A protein surface that mixes oily and charged side chains poses an awkward problem. A binder has to cover the nonpolar parts without stranding the charges, which give up favorable contact with water when buried. The site considered here, on an acylphosphatase from Digenea, was such a surface: largely helical, with leucines and aromatic rings lying among lysines and glutamates. The binder was a nanobody of 112 residues. All structures and binding effects described here came from evaluating computer-modelled interfaces, and none was measured.

Target sequence: MSRLRKCDFEVFGRVQGVFFRKYASEYARKLDLVGWIKNTENNTVCGTFEGNEESVNLFKKWLTTTGSPKSRIDRCEFSSEKSIAERNFEGFVIRR

Starting nanobody: EVQLVESGGGLVQAGGSLRLSCVASGITIEGDILAWYRQPPGNERDWVATIVDGLTAYADSVKGRFTVSRDNAKNTLYLQMNSLEPEDTATYYCWDRSNKIWGQGTLVTVSS

This is the structural model for those sequences.
Amino acid sequence: MSRLRKCDFEVFGRVQGVFFRKYASEYARKLDLVGWIKNTENNTVCGTFEGNEESVNLFKKWLTTTGSPKSRIDRCEFSSEKSIAERNFEGFVIRR
Amino acid sequence: EVQLVESGGGLVQAGGSLRLSCVASGITIEGDILAWYRQPPGNERDWVATIVDGLTAYADSVKGRFTVSRDNAKNTLYLQMNSLEPEDTATYYCWDRSNKIWGQGTLVTVSS
């Protein structure tokens, strides 16, 4: 039924120090997504996520419009979006 | 006895509109991840739209033409389908992802 998709992302704005990764990882897990998320040295948040088409599109929407309560999302860039045969991660984790 | 029952399907000409309803019984849908899927003749079931809380997402093929919504008081999920095209012909299914329950489907046929 659903194709598996992979997508890389970077979120720009006030997204560090606002629990963004915590809220994002909780939401990703609710959507049965796997992958990872981390803060960058450029004051952004980046990562990758994989899952069915529904979950991937919901998470893209959350990353673009919602974020954590105290965050301000100025822009979100998605890249390397493609179909995959299987998930390449176990769970969704916060990296350093 | 938990059921999702779709209605509102039918025959419509290209450019027309239909509103599908999915009424839940035996469960309360508030807070659930709810979706519409469709199965075109001879094809696999494809994702159309999802709503969870206040967040909605759509497949690229229907974005801008279809709107998913819910009425928690009526325990009902809706799909407003505008600017219908022959490619939208399919059986449309309601899916409660949180409870893993499918509806029976309602057939939509779009003629040119």
């Amino acid at each position: 039924m659903s194709r598996l998709r992979k997508c890389d992302f970077e979120v720009f704005g006030r997204v560090q120090g606002v629990f963004f990764r915590k809220y994002a990882s909780e939401y990703a897990r609710k959507l049965d997504l796997v992958g990872w998320i981390k803060n960058t040295e450029n004051n952004t948040v980046c990562g990758t996520f994989e899952g069915n088409e529904e979950s991937v599109n919901l998470f893209k929407k959350w990353l673009t419009t919602t974020g954590s309560p105290k965050s301000r999302i100025d822009r979100c860039e998605f890249s390397s979006e493609k179909s995959i045969a299987e998930r390449n991660f176990e769970g969704f984790v916060i990296r350093r | 006895e938990v059921q999702l029952v779709e209605s509102g399907g039918g025959l419509v000409q290209a450019g027309g509109s239909l509103r599908l309803s999915c009424v839940a019984s035996g469960i309360t849908i508030e807070g659930d991840i709810l979706a519409w899927y469709r199965q075109p003749p001879g094809n696999e079931r494809d994702w159309v739209a999802t709503i969870v809380d206040g967040l909605t997402a759509y497949a690229d093929s229907v974005k801008g033409r279809f709107t998913v919504s819910r009425d928690n008081a009526k325990n009902t999920l809706y799909l407003q389908m505008n600017s219908l095209e022959p490619e939208d012909t399919a059986t449309y299914y309601c899916w409660d992802r949180s409870n893993k329950i499918w509806g029976q489907g309602t057939l939509v046929t779009v003629s040119s």

Residues are numbered sequentially along each chain, not by an antibody convention. In the starting model, the binder's CDR2 lay against target E54, N57, L58, K61 and W62, with framework W47 alongside. R97 in CDR3 formed salt bridges with target D32 and E54 and hydrogen bonds to S55 and the backbone of L31. Each design was made from, and compared with, the best one so far, called the reference.

Binding after V52L, in CDR2, was predicted to be stronger. Valine had reached only target L58, whereas leucine kept that contact and extended to Y27 and K30. The extra reach probably helped, since an aromatic ring and the hydrocarbon stem of a lysine both offer nonpolar surface. Binder T50 lost its packing on target E54 and L58, and Y37 left target M1, but this design still became the reference.

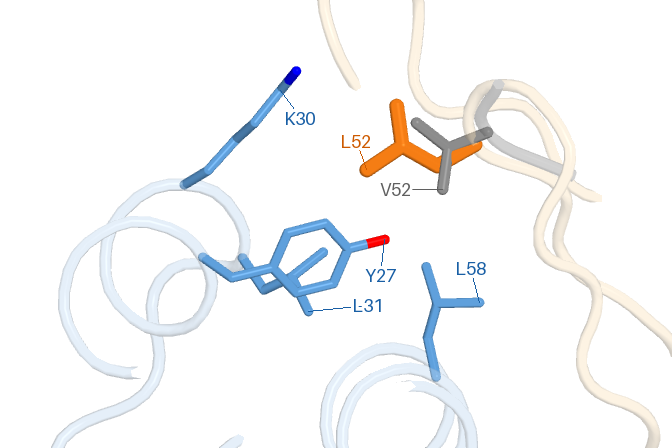
V52L near target Y27, K30, L31 and L58, with the old side chain gray, the new one orange and target residues blue. The close-ups each come from a single predicted structure, whose polar contacts are dashed; some don't hold up in repeat predictions, and the text doesn't count them.

With D53E, the binder appeared in the model to bind the target just as tightly. This CDR2 aspartate only grazed target K30, and the longer glutamate did no more. Opposite charges near each other need not form a useful salt bridge, and the reference was unchanged.

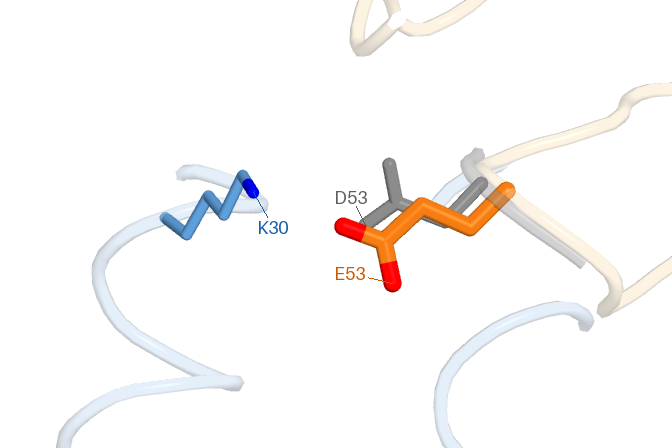
D53E beside target K30.

The design carrying A57L, also in CDR2, was predicted to underperform the reference. Leucine met the same target residues as alanine, N57 and L58, but framework W47 came away from target E53, E54 and N57. New contacts elsewhere, including a backbone hydrogen bond from binder G31 to target K30, apparently did not compensate. The added bulk may have shifted the binder off its framework support, so alanine stayed.

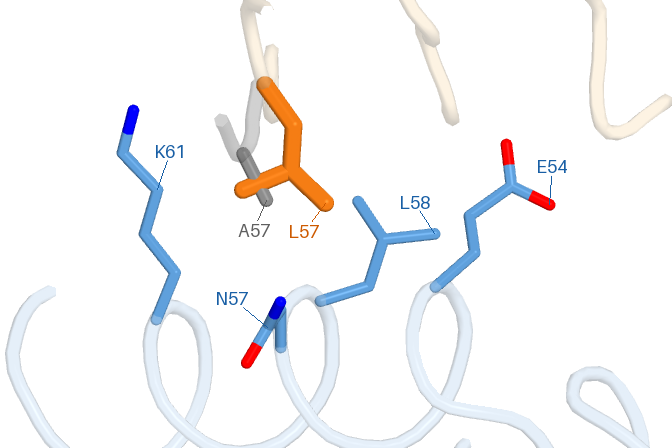
A57L with target E54, N57, L58 and K61.

L55F was predicted to make the binder far less potent at binding the target. In the reference, this CDR2 leucine nestled among target Y27, L58, K61 and W62. With phenylalanine, no reliable binding arrangement emerged. A rigid, flat ring may fit poorly where a branched aliphatic side chain sits well, though both are hydrophobic. Leucine was retained.

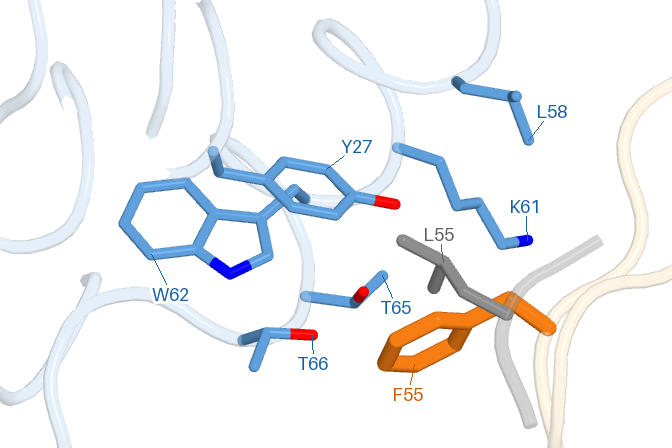
L55F among target Y27, L58, K61, W62, T65 and T66.

Computed binding after L52E and S98N together was stronger. Glutamate at binder position 52 gave up leucine's contact with target L58, but still lay against Y27, hydrogen-bonded to it and formed a salt bridge with K30. Binder T50 regained its packing on target E54 and L58 while losing its hydrogen bond to E54. In CDR3, neither serine nor asparagine at 98 touched the target consistently. The glutamate's polar pairing offered the more visible explanation, but the substitutions were not tested separately. Both entered the reference.

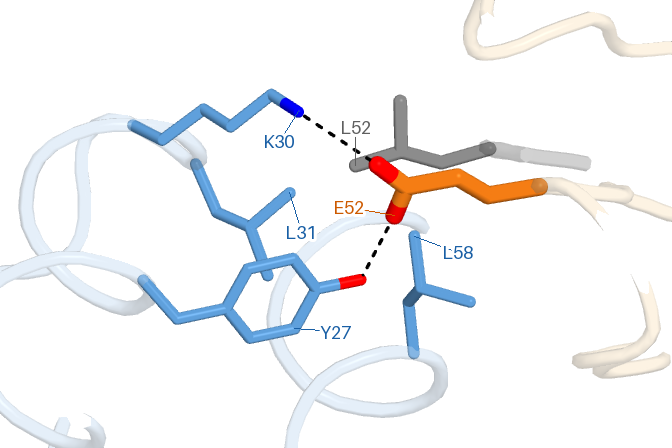
L52E with target Y27, K30, L31 and L58.

With L55I and R97L, the modelled binder appeared to bind much less tightly. Isoleucine kept the contacts with target L58, K61 and W62 and added Y27. Leucine at 97 rested on target N52, giving up the arginine's salt bridges and hydrogen bonds, while binder W95 moved against target E54. Either the lost polar network or isoleucine's different branching could have been costly in this setting, and neither substitution was kept.

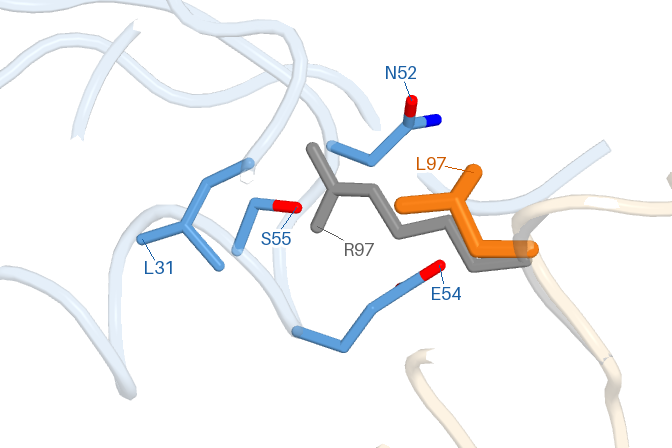
R97L near target L31, N52, E54 and S55, with the old binder superimposed on the new pose.

Set against the reference, the design with R97K alone was predicted to fall short. Lysine preserved the positive charge but only skimmed target L31, D32, N52, E54 and S55. Arginine's broad guanidinium group can donate hydrogen bonds in several directions at once, which lysine's compact amine apparently could not reproduce here. Binder I33 and W102 picked up contacts with target L31 and M1, respectively, but arginine remained in the reference.

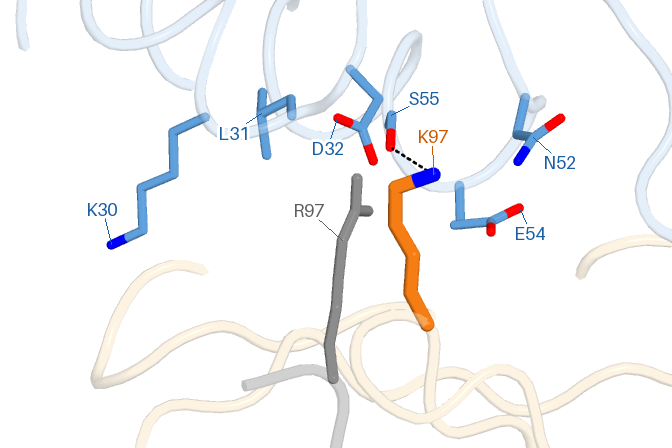
R97K with target K30, L31, D32, N52, E54 and S55.

The pairing of T50K and R97N was expected to leave the binder far less potent. It yielded no dependable model of the complex. Threonine in CDR2 had fitted against target E54 and L58, where a long lysine might be crowded, and asparagine had neither the reach nor the charge of the arginine it replaced. The blame could not be divided, and both were discarded.

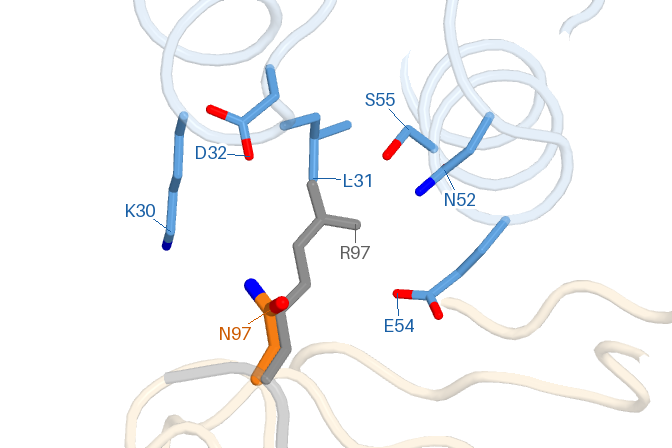
R97N near target L31, D32, E54 and S55, with the variant superimposed on the earlier design's pose.

Predicted binding after R97L and N98D was much weaker. Again the complex could not be modelled with confidence. Position 98 had made no stable contact, but together these substitutions removed a positive charge and added a negative one in a loop facing target D32 and E54. Repulsion was a plausible contributor, and the reference stood.

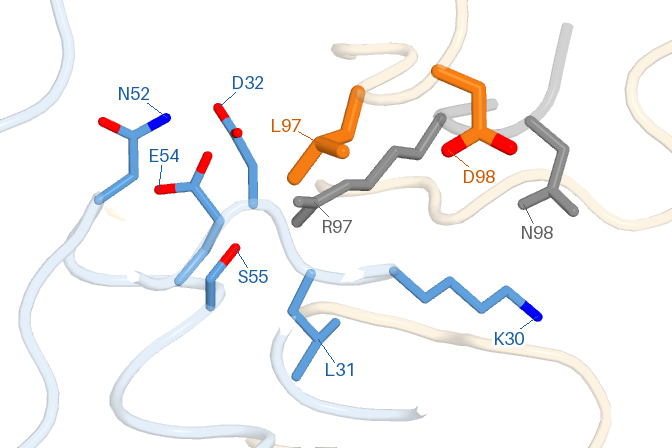
R97L and N98D with target K30, L31, D32, N52, E54 and S55.

With L55F and T56K, the binder was predicted to hold the target far less tightly. Phenylalanine touched target L58 and K61 but missed W62. The backbone hydrogen bond from binder T56 to target K61 disappeared, with lysine making no lasting contact, and binder E52 lost its salt bridge to target K30 and its packing on Y27. A restored hydrogen bond from binder T50 to target E54 seemed small recompense. Since L55F had already fared badly alone, the effect of T56K remained unclear, and neither was adopted.

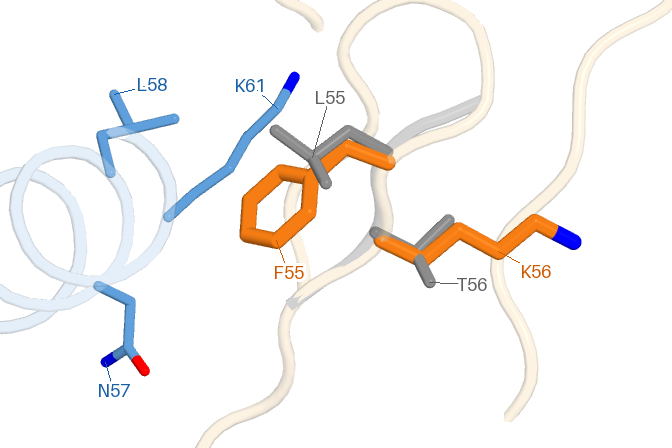
L55F and T56K near target N57, L58 and K61, with the old binder superimposed on the new pose.

The design combining E52N and L55A fell far below the reference in predicted binding. No convincing pose was found. Asparagine could not form a salt bridge with target K30, and alanine was presumably too short to cover L58, K61 and W62 as leucine had. Both CDR2 substitutions were dropped.

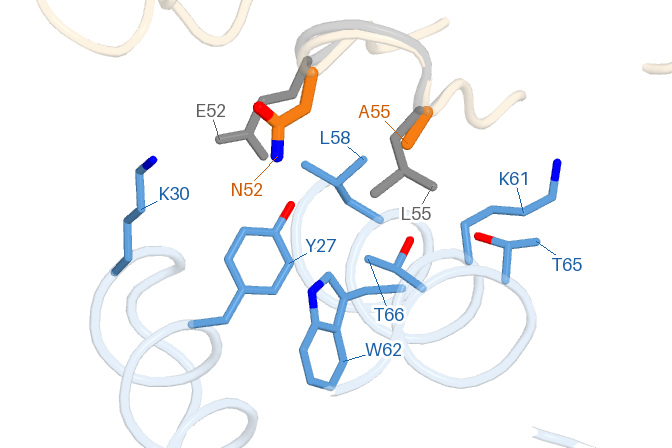
E52N and L55A near target Y27, K30, L58, K61 and W62, with the variant superimposed on the earlier design's pose.

I33Y with A35H, both in CDR1, was likewise expected to make the binder much less potent. Isoleucine had leaned on target L58, and alanine had lain at the edge of contact with E54. With rings at both positions, the binder's placement became uncertain. Crowding was a reasonable guess, since a small residue with little contact does not necessarily have room to grow. The reference kept both original residues.

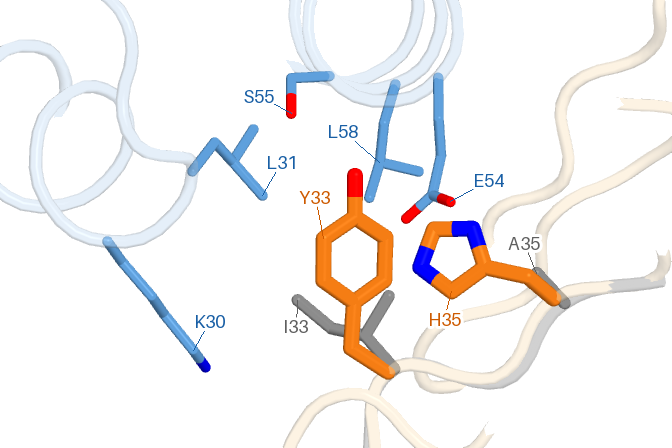
I33Y and A35H near target K30, L31, E54, S55 and L58, with the variant superimposed on the earlier design's pose.

Binding after T50L and L55F was computed to be far weaker. Leucine at 50 met target E54 and L58 as threonine had, but phenylalanine retained only K61. Binder E52 abandoned target Y27 and K30 for a salt bridge with K61, suggesting that CDR2 had slipped. This agreed with the earlier L55F designs and said little about T50L itself. Neither was carried forward.

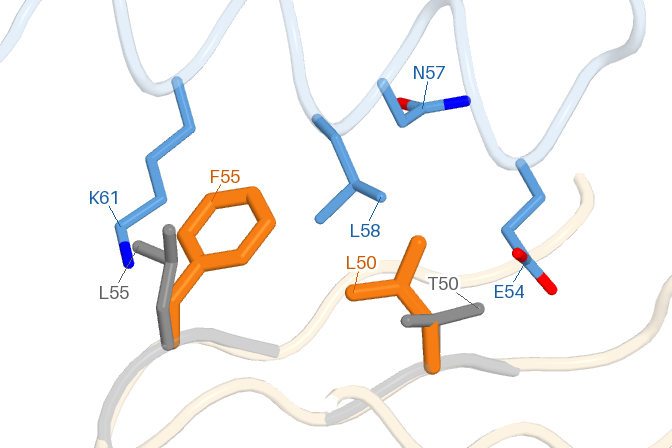
T50L and L55F near target E54, N57, L58 and K61, with the old binder superimposed on the new pose.

With A35F and T50K, the binder was expected to bind much less tightly. The modelling gave no trustworthy complex. Both binder positions faced target E54, and although lysine might seem a natural partner for that glutamate, two larger side chains may simply not have fitted around it. The reference was left as it was.

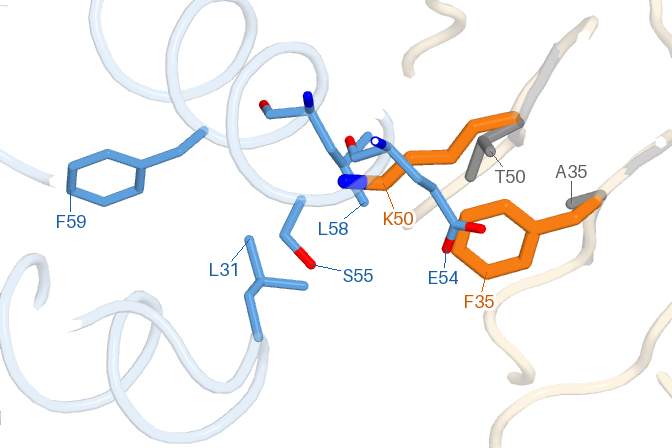
A35F and T50K near target L31, E54, S55, L58 and F59, with the variant superimposed on the earlier design's pose.

The design carrying E52K and R97L was predicted to outperform the reference. Lysine at 52 lay against target L31, replacing the glutamate's interactions with Y27 and K30. Leucine at 97 exchanged the arginine's polar network for packing on target N52 and E54. Around them, binder I33 gained contact with target L31, A35 closed onto E54, and framework E44 formed a salt bridge with target R3, while binder A57 left target N57.

The binder seemed to have settled into a somewhat different fit. R97L had appeared in poorly ranked designs while E52 was present, so its value probably depended on its companions, although neither substitution was tested alone. Both passed into the reference.

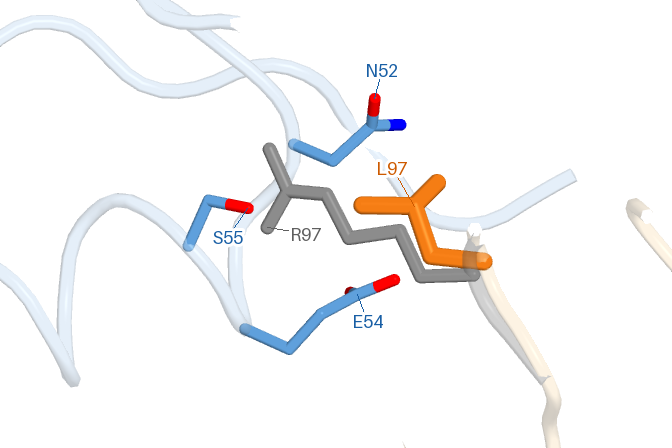
R97L near target N52, E54 and S55, with the old binder superimposed on the new pose.

K52S together with L97V was predicted to render the binder far less potent. Serine touched target L58 instead of L31, and valine kept E54 but no longer reached target N52. Binder A35 lost target E54, W95 lost M1, and framework R45 lost its backbone hydrogen bond to R3. Shortening both side chains appeared to loosen the wider interface, so lysine and leucine stayed.

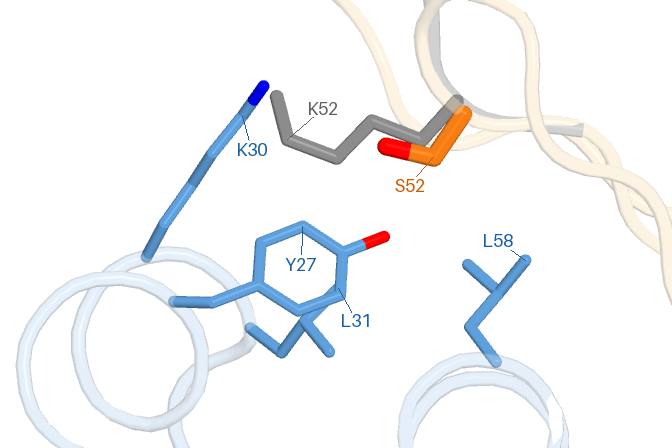
K52S with target Y27, K30, L31 and L58.

Predicted binding after K100A, in CDR3, was much weaker. Lysine had rested against target M1, and with alanine no credible pose remained. That modest contact hardly explained so large an effect, and the lost charge or a change in loop shape may also have mattered. Lysine was kept.

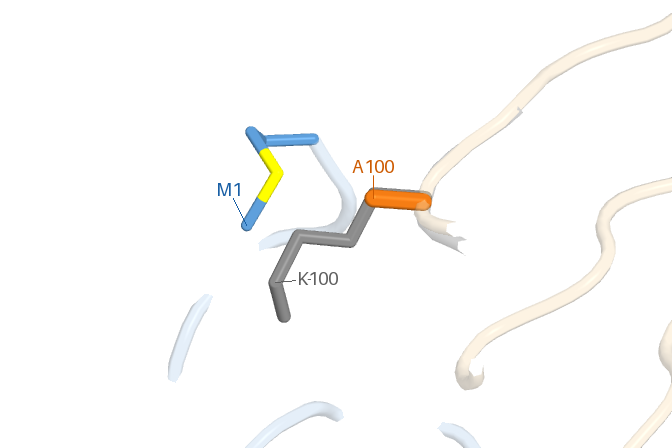
K100A beside target M1, with the variant superimposed on the earlier design's pose.

The best design overall was therefore the one obtained with E52K and R97L. It differed from the start by V52K, R97L and S98N, had a confidently modelled interface and was predicted to bind far better than the starting nanobody.

Final nanobody: EVQLVESGGGLVQAGGSLRLSCVASGITIEGDILAWYRQPPGNERDWVATIKDGLTAYADSVKGRFTVSRDNAKNTLYLQMNSLEPEDTATYYCWDLNNKIWGQGTLVTVSS

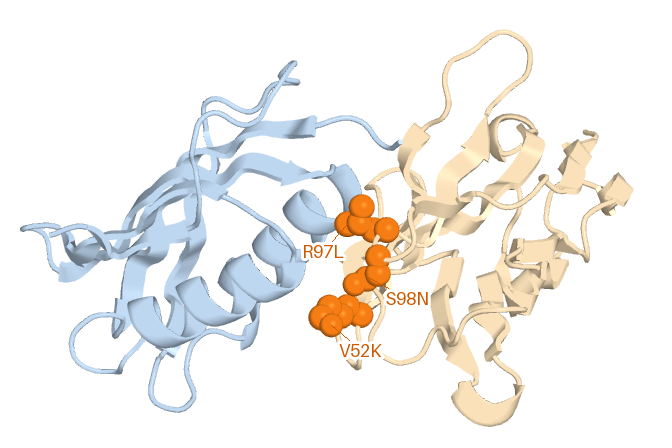
The whole final complex, with the target pale blue, the binder pale orange and side chains that differ from the start as orange spheres.

For this target, the predictions favored close packing on the helices, supported by polar contacts. Binder position 55 was best served by leucine against target Y27, L58, K61 and W62, with the T56 backbone hydrogen-bonded to K61. Target E54 was surrounded by compact A35 and T50, aromatic W47, and the hydrogen-bonding Y37 and W95. Binder I33 covered target L31, and a small alanine at 57 sat on L58. At the target's N-terminus, binder K100 and W95 met M1, while E44 and R45 held R3.

Binder positions 52 and 97 were best chosen as a pair. Glutamate with arginine supplied salt bridges, but the predictions preferred lysine with leucine, packing on target L31, N52 and E54. They argued against phenylalanine at 55, leucine at 57 and alanine at 100 and, on the evidence of paired substitutions only, against shortening both 52 and 97 or crowding positions 33, 35 and 50 with larger side chains.